# Reading a nanobody–lysozyme interface, one mutation at a time

The target was a lysozyme from Oscillospiraceae, or possibly one domain of it: MDVLLENGDIVCGRDGTPVMIGGARELAQRAAIRLAVRRGSLPHDPSFGSELYRLPAAGGQAARDERALAYARRALAPLPQARVAAARSEWDAQNSRLAVRVTLDLGGEQAGLEVRI

The starting binder was a 123-residue nanobody: QLQLVESGGGLVQPGGSLRLSCEASGFTFSTNNMGWYRQAPGKQRELVAFIYSSGSTKYADSVKGRFTISRDNAKNTVYLQMNSLRPEDTAIYYCAKVVQLYVEDVGITIDYWGKGTPVTVSS

Modelled complex:
Amino acid sequence: MDVLLENGDIVCGRDGTPVMIGGARELAQRAAIRLAVRRGSLPHDPSFGSELYRLPAAGGQAARDERALAYARRALAPLPQARVAAARSEWDAQNSRLAVRVTLDLGGEQAGLEVRI
Amino acid sequence: QLQLVESGGGLVQPGGSLRLSCEASGFTFSTNNMGWYRQAPGKQRELVAFIYSSGSTKYADSVKGRFTISRDNAKNTVYLQMNSLRPEDTAIYYCAKVVQLYVEDVGITIDYWGKGTPVTVSS
């Protein structure tokens, strides 16, 4: 499993982990990785990740948003400092992807995460 | 500590113009993507305009041709020139640092927002 950074903002340190971005930025990046990784895909840590990939592309949006919120909260339970305030989903027909937007409260700061599955 | 300070909002008549500014600090501005988001009362926050560190831009369909995002890396500042304003553009506008990454085939966007600057378009 690899993390790819487009703009080079966050890189692993010399020991392979983010070293010095602490605080809300570190927390937001750690949350993003947990939302993007499929739960069960890591042999040594099968509870790591999220079930967002199981969200239906079709169907009622309110029910899908409610399920997205539950999945996001479960995935981020190990990061109690990153509280999920909201989750929304939108089908991107042009790219055949579900866009899930999660709003995080990070101890007095907010960040948005959008995961495209 | 990351800071994003928006300014330039206010009250303007329909058809008018405003230029929003956002001064950034606490990160390397020139290598980071930036965006403007807005949130109208009772609505979800939406992306308005996006500018890559390369200078390439993208816009929401609702603002194409009327809004222009730009950046000045020497001043650590991103701008939103808003022309031909309409009442539906009324919102709080937020500057954001936008991080994009991929995990396997899953794209992720992380946006870190400022406090926002209100824009009201009204007769």
């Amino acid at each position: 499993m690899d993390v790819l950074l487009e703009n080079g903002d966050i890189v692993c340190g010399r020991d392979g982990t983010p070293v010095m971005i602490g605080g809300a930025r570190e927390l937001a990046q750690r949350a993003a990785i947990r939302l993007a990784v499929r739960r069960g895909s890591l042999p040594h840590d099968p509870s790591f990740g999220s079930e967002l990939y199981r969200l239906p592309a079709a169907g009622g949006q309110a029910a899908r948003d409610e399920r997205a919120l539950a999945y996001a909260r479960r995935a981020l339970a190990p990061l109690p400092q990153a509280r999920v305030a909201a989750a929304r989903s939108e089908w991107d027909a042009q790219n055949s992807r579900l866009a899930v937007r999660v709003t995080l409260d990070l101890g007095g700061e907010q960040a948005g995460l959008e995961v495209r599955i | 500590q990351l800071q994003l300070v928006e300014s330039g909002g206010g009250l303007v008549q329909p058809g008018g113009s405003l230029r929003l500014s956002c001064e950034a600090s606490g990160f390397t501005f020139s290598t980071n993507n930036m965006g403007w988001y807005r949130q109208a009362p009772g609505k979800q926050r939406e992306l308005v305009a996006f500018i890559y560190s390369s200078g390439s831009t993208k816009y929401a369909d609702s603002v194409k041709g009327r809004f222009t995002i730009s950046r000045d890396n020497a001043k650590n500042t991103v701008y939103l020139q808003m022309n031909s304003l309409r009442p539906e553009d009324t919102a709080i506008y937020y500057c954001a640092k936008v991080v994009q990454l991929y995990v396997e085939d899953v794209g992720i966007t992380i946006d870190y927002w400022g406090k926002g600057t209100p824009v009201t378009v009204s007769s």

Every structure here, and every verdict on whether a mutation strengthened, weakened or preserved binding, was computed rather than measured. Residues are numbered sequentially along each chain, not by an antibody scheme.

The site combined a helical face, including target Arg25, Ala28, Ala32, Ile33 and Ala36, with a strand running from target Glu109 to Ile117. The nanobody's third binding loop, CDR3, lay along that strand through backbone hydrogen bonds and rested side chains against the helix. The first loop, CDR1, and several framework residues also reached the target.

Each candidate was compared with its parent sequence, the best design up to that point.

## Candidate 1: p.Gly107Ser

Gly107, in the binder's CDR3, shared a backbone hydrogen bond with target Arg116. For predicted binding, p.Gly107Ser was essentially inconsequential, and the parent sequence stayed.

Serine made the same bond. Because that link used only main-chain atoms, a small side chain could probably be added without disturbing it.

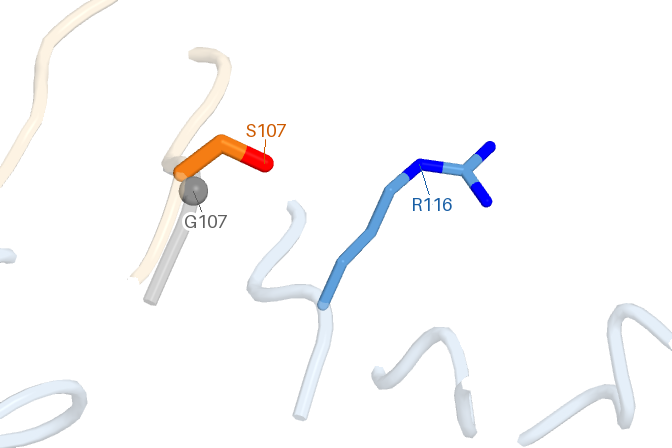
The p.Gly107Ser site beside target Arg116, with the old residue in gray, the new side chain in orange and the target in blue. These views use one predicted model apiece and draw its polar contacts as dashes; the text counts only contacts that most of the models share.

## Candidate 2: p.Val103Gly

Binder Val103 rested against Ala36 on the target helix. Put simply, p.Val103Gly was predicted to make the nanobody stick far less tightly, and it was dropped.

The variant could not be placed reliably on the target. Losing the side chain probably removed a hydrophobic contact, and glycine may also have loosened the loop.

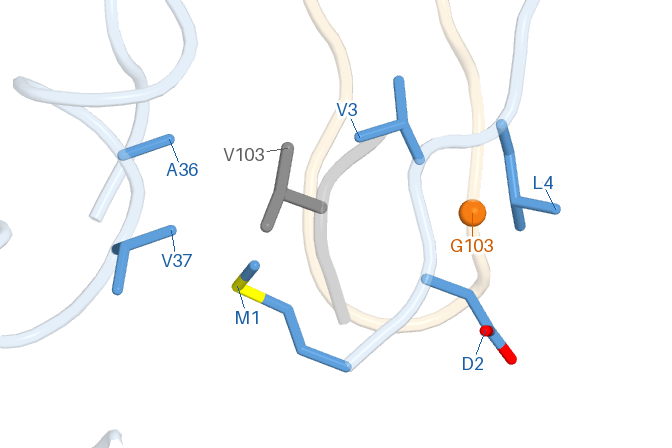
The p.Val103Gly variant laid onto the parent's pose, near target Met1 to Leu4, Ala36 and Val37.

## Candidate 3: p.Gln100His

Gln100 in CDR3 only grazed target Glu6 and Asn7. The computed effect of p.Gln100His on binding was about null, so glutamine remained.

Histidine formed a backbone hydrogen bond with target Asn7, and binder Ile108 gained contact with target Val115. These additions brought no clear benefit, a reminder that extra contacts in a model need not improve a design.

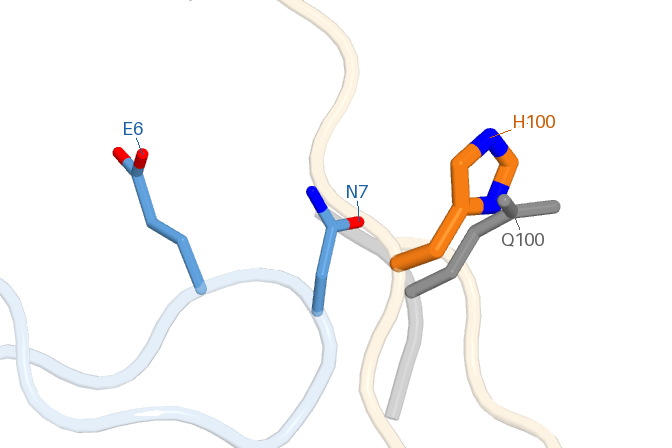
The p.Gln100His mutation with target Glu6 and Asn7.

## Candidate 4: p.Leu101Val

Binder Leu101 leaned on target Leu5. All told, the p.Leu101Val variant was expected to bind more weakly, and it was set aside.

Its position on the target was uncertain. Valine is hydrophobic like leucine but one carbon smaller, so it may have fallen short of the target surface.

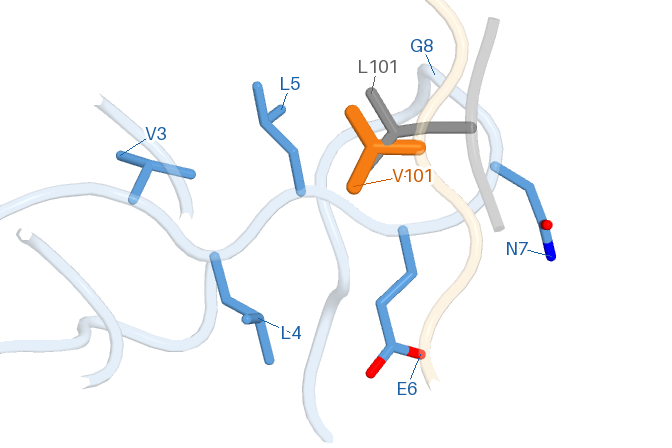
The p.Leu101Val mutation beside the target stretch from Val3 to Gly8.

## Candidate 5: p.Ile110Thr

Binder Ile110 sat between helix and strand, touching target Ala28, Ala32 and Leu113. Carrying p.Ile110Thr, the nanobody was predicted to bind far worse than the parent sequence, which was retained.

No dependable bound structure emerged. Threonine keeps isoleucine's branch near the backbone but is smaller and polar, probably a poor fit for this nonpolar patch.

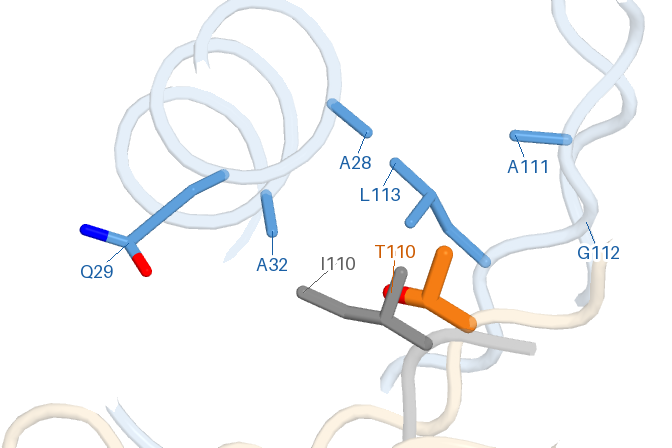
The p.Ile110Thr mutation among target Ala28, Gln29, Ala32 and Leu113.

## Candidate 6: p.Ile108Val

Binder Ile108 lay against target Ala32 and Ala36. For modelled binding, p.Ile108Val was beneficial, and this candidate became the parent sequence.

Valine contacted Val115 on the target strand instead. Trimming one carbon while keeping a branched, hydrophobic side chain may have let this part of CDR3 settle more comfortably along the strand.

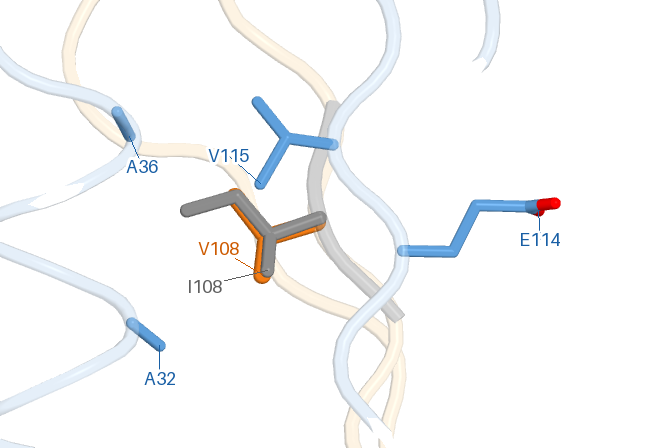
The p.Ile108Val mutation with target Ala32, Ala36, Glu114 and Val115.

## Candidate 7: p.Ile110Leu

In the new parent, binder Ile110 still touched target Ala28, Ala32 and Leu113. In short, p.Ile110Leu gave a much looser predicted hold on the target and was not kept.

The complex could not be modelled with confidence. Leucine matches isoleucine in size and is similarly hydrophobic, but it branches one carbon farther out, suggesting that shape mattered here.

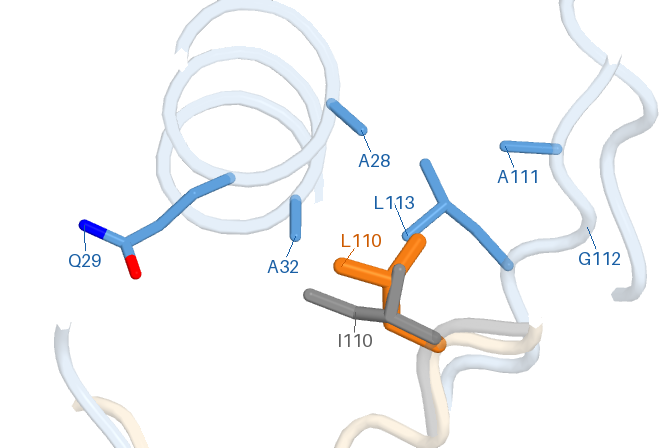
The p.Ile110Leu mutation near target Ala28, Gln29, Ala32 and Leu113.

## Candidate 8: p.Gly107Val

Binder Gly107 had kept its main-chain bond to target Arg116. The predicted effect of p.Gly107Val on binding was roughly neutral, leaving the parent sequence in place.

The bond survived again. Elsewhere, binder Val108 gained contact with target Ala32, and binder Tyr112 with target Ala111. Binder Arg45 lost a hydrogen bond to target Gln110, while target Glu6 lost its salt bridge with binder Lys97 and its contact with binder Val99. The gains and losses may have balanced.

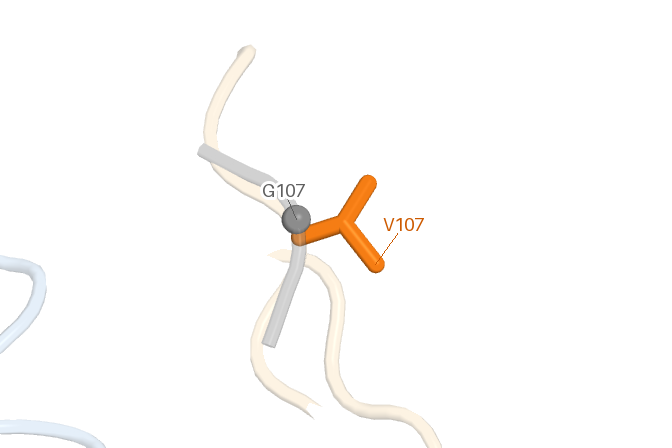
The p.Gly107Val mutation, with no target residue close enough to be drawn.

## Candidate 9: p.Val103Gly

This mutation returned in the Val108 background, where binder Val103 touched both Ile33 and Ala36 of the target. Overall, the p.Val103Gly variant was computed to bind far more weakly and was discarded.

Once more, no trustworthy placement was found. The same result in both backgrounds suggested that this valine anchored the loop to the helix.

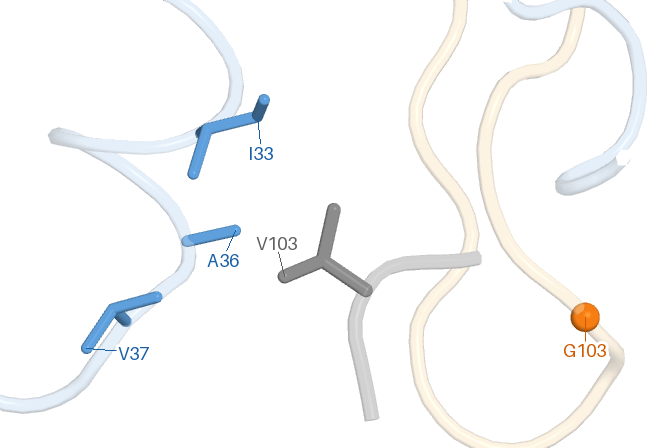
The p.Val103Gly variant overlaid on the parent's pose, with target Ile33, Ala36 and Val37.

## Candidate 10: p.Thr109His

Binder Thr109 paired its backbone with that of target Glu114. With p.Thr109His, the nanobody was expected to bind worse than the parent sequence, so threonine stayed.

The new contacts could not be established. Threonine's branched side chain favors an extended backbone, and the bulkier histidine may have supported the strand pairing less well.

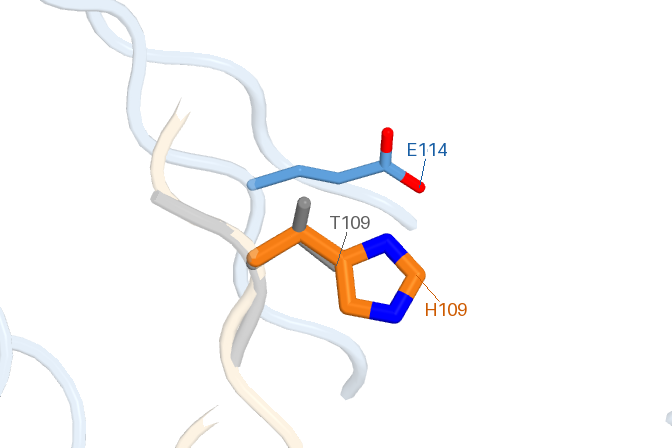
The p.Thr109His mutation beside target Glu114.

## Candidate 11: p.Tyr102Pro

Tyr102 in CDR3 made only glancing contact with target Gly8. For predicted binding, p.Tyr102Pro was very harmful, and the parent sequence stood.

The variant had no well-defined bound position, and so slight a contact hardly explained the loss. Proline restricts the backbone and lacks an amide hydrogen, so it may have distorted CDR3. The tyrosine ring may also have supported the loop internally.

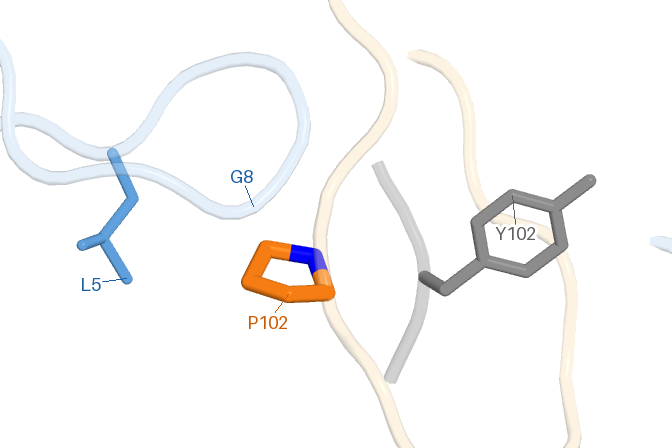
The p.Tyr102Pro mutation with target Leu5 and Gly8.

## Candidate 12: p.Gly26Ser

Gly26, in the binder's CDR1, just brushed target Arg25. Simply put, p.Gly26Ser was predicted to make the nanobody stick less tightly, and it was left behind.

Its placement was too uncertain to interpret. Glycine can adopt backbone angles that strain other residues, and CDR1 may have relied on that freedom.

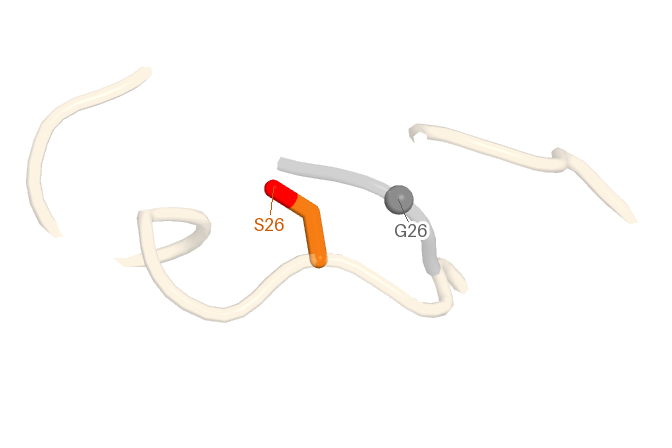
The p.Gly26Ser variant laid onto the parent's pose, with no target residue near enough to draw.

## Candidate 13: p.Ile110Gln

This mutation put an amide where binder Ile110 met target Ala28, Ala32 and Leu113. The computed effect of p.Ile110Gln on binding was strongly unfavorable, and isoleucine was kept.

No reliable complex resulted. Glutamine probably lacked the shape to fill this space, and the surrounding nonpolar side chains could offer its amide no hydrogen bonds.

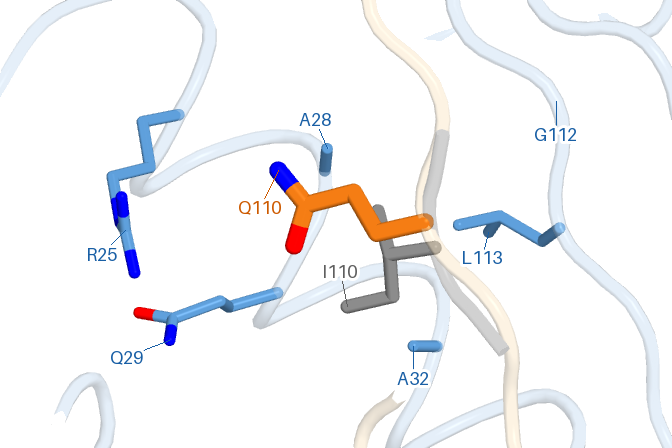
The p.Ile110Gln mutation among target Arg25, Ala28, Gln29, Ala32 and Leu113.

## Candidate 14: p.Gly26Gln

Binder Gly26, at the fringe of target Arg25, received a longer side chain this time. On balance, the p.Gly26Gln variant was modelled as binding more weakly and was not adopted.

Glutamine found no consistent partner on the target, and binder Leu2 lost its contact with target Arg25. As with serine, replacing glycine may have shifted the local backbone, here disturbing the nanobody's nearby N-terminus.

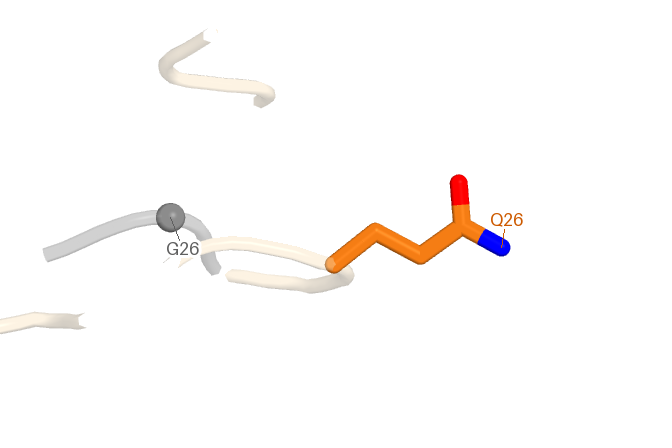
The p.Gly26Gln mutation, with the parent laid onto the new pose and no target residue close enough to show.

## Candidate 15: p.Leu101Ile

In this parent, binder Leu101 rested on target Asn7. Carrying p.Leu101Ile, the nanobody was predicted to bind much like the parent sequence, which remained unchanged.

Isoleucine lightly touched target Leu5 through Gly8, as well as Ala32. Binder Val108 gained contact with target Ala32, while binder Arg45 lost its hydrogen bond to target Gln110. Taken with the earlier valine result, this suggested that size mattered more than branching at binder position 101.

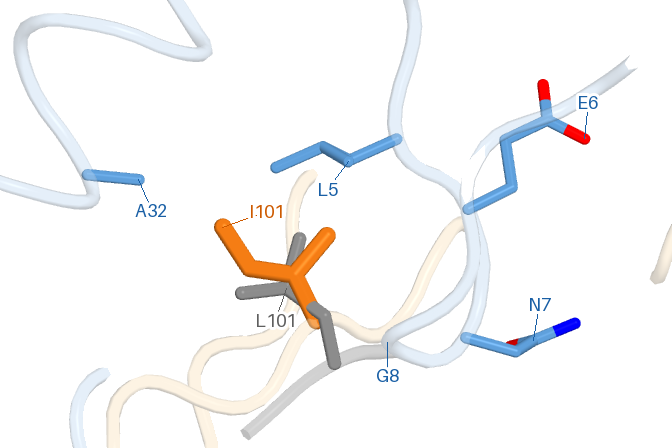
The p.Leu101Ile mutation with target Leu5 to Gly8 and Ala32.

## Candidate 16: p.Ile110Met

Here a flexible hydrophobic side chain replaced binder Ile110 against target Ala28, Ala32 and Leu113. For computed binding, p.Ile110Met was severely detrimental, and it was dropped.

The bound arrangement was again unresolved. Methionine is unbranched, and its result reinforced the inference from leucine that hydrophobicity could not substitute for isoleucine's shape.

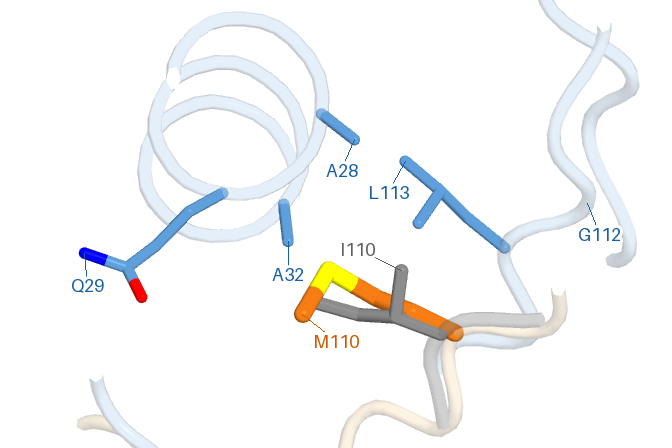
The p.Ile110Met mutation beside target Ala28, Gln29, Ala32 and Leu113.

## Candidate 17: p.Gln100Asp

In the current parent, binder Gln100 shared a backbone hydrogen bond with target Asn7. In plain terms, p.Gln100Asp was expected to make the nanobody stick more tightly, and it joined p.Ile108Val in the parent sequence.

Aspartate only skimmed target Asn7, Gly8 and Arg116. Binder Thr109 gained a hydrogen bond to target Arg116, and binder Val99 lost contact with target Glu6. The negative charge, which neither glutamine nor histidine supplied, may have attracted that arginine and helped position it.

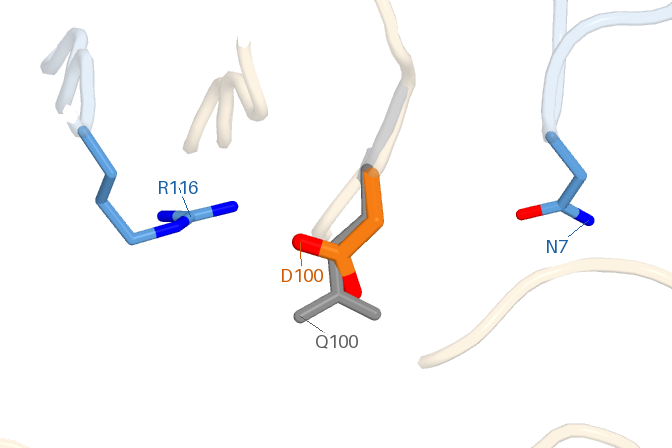
The p.Gln100Asp mutation with target Asn7 and Arg116.

## Candidate 18: p.Asp111Arg

Binder Asp111 formed a salt bridge with target Arg101 and a backbone hydrogen bond with target Gly112. The predicted effect of p.Asp111Arg on binding was strongly favorable, and the mutation was carried forward.

Arginine kept the backbone bond and formed a salt bridge with target Glu114, despite lying near the positive target Arg101. Binder Trp113 gained a backbone hydrogen bond with target Gln110 but lost contact with target Thr103 and Gly112, and binder Val108 no longer rested on target Val115. The new salt bridge and extended strand pairing probably outweighed those costs.

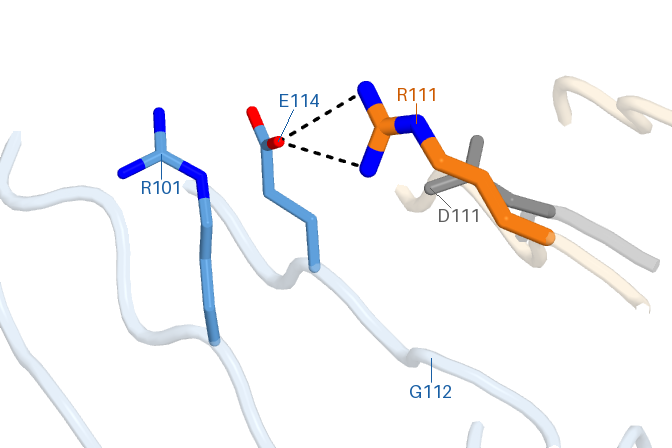
The p.Asp111Arg mutation with target Arg101, Gly112 and Glu114.

## The resulting design

Candidate 18 ranked best overall, combining p.Gln100Asp, p.Ile108Val and p.Asp111Arg. It was predicted to bind far better than the starting nanobody, and its interface was modelled with confidence.

Its sequence was: QLQLVESGGGLVQPGGSLRLSCEASGFTFSTNNMGWYRQAPGKQRELVAFIYSSGSTKYADSVKGRFTISRDNAKNTVYLQMNSLRPEDTAIYYCAKVVDLYVEDVGVTIRYWGKGTPVTVSS

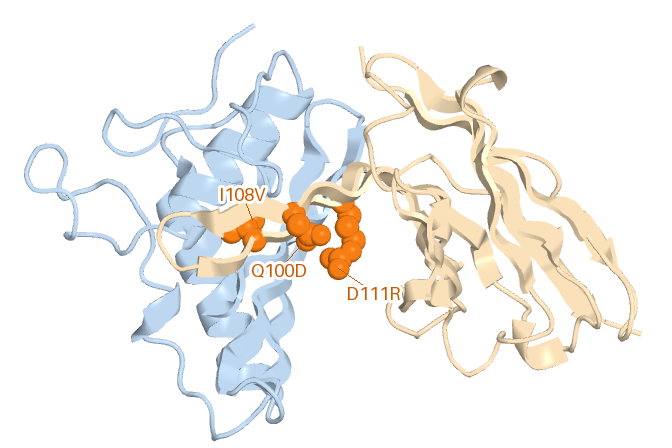
The whole final complex, with the target in pale blue, the binder in pale orange and the side chains from p.Gln100Asp, p.Ile108Val and p.Asp111Arg as orange spheres.

## What this target wants from a binder

The predictions favored a binder that paired with the target strand, using the backbones of positions 107, 109, 111 and 113 to meet target Arg116, Glu114, Gly112 and Gln110, respectively. Binder position 107 accepted glycine, serine or valine, while 109 did better with threonine than histidine.

Against the helix, they favored closely fitted hydrophobic side chains. Binder Ile110 tolerated none of the replacements tried, Val103 could not spare its side chain, and valine outperformed isoleucine at 108. Nearby, binder position 101 accepted leucine or isoleucine. Binder Leu2, Val106 and Tyr112 also touched the helix but were never varied.

Among charged residues, the predictions preferred arginine at binder position 111, within reach of target Glu114, and aspartate at binder position 100, near target Arg116.

The binder changes they argued against were reshaping Ile110, shrinking Val103 or Leu101, placing proline at 102, and replacing Gly26 with serine or glutamine. Those last two positions hardly touched the target, which suggests that preserving loop shape matters alongside direct contact.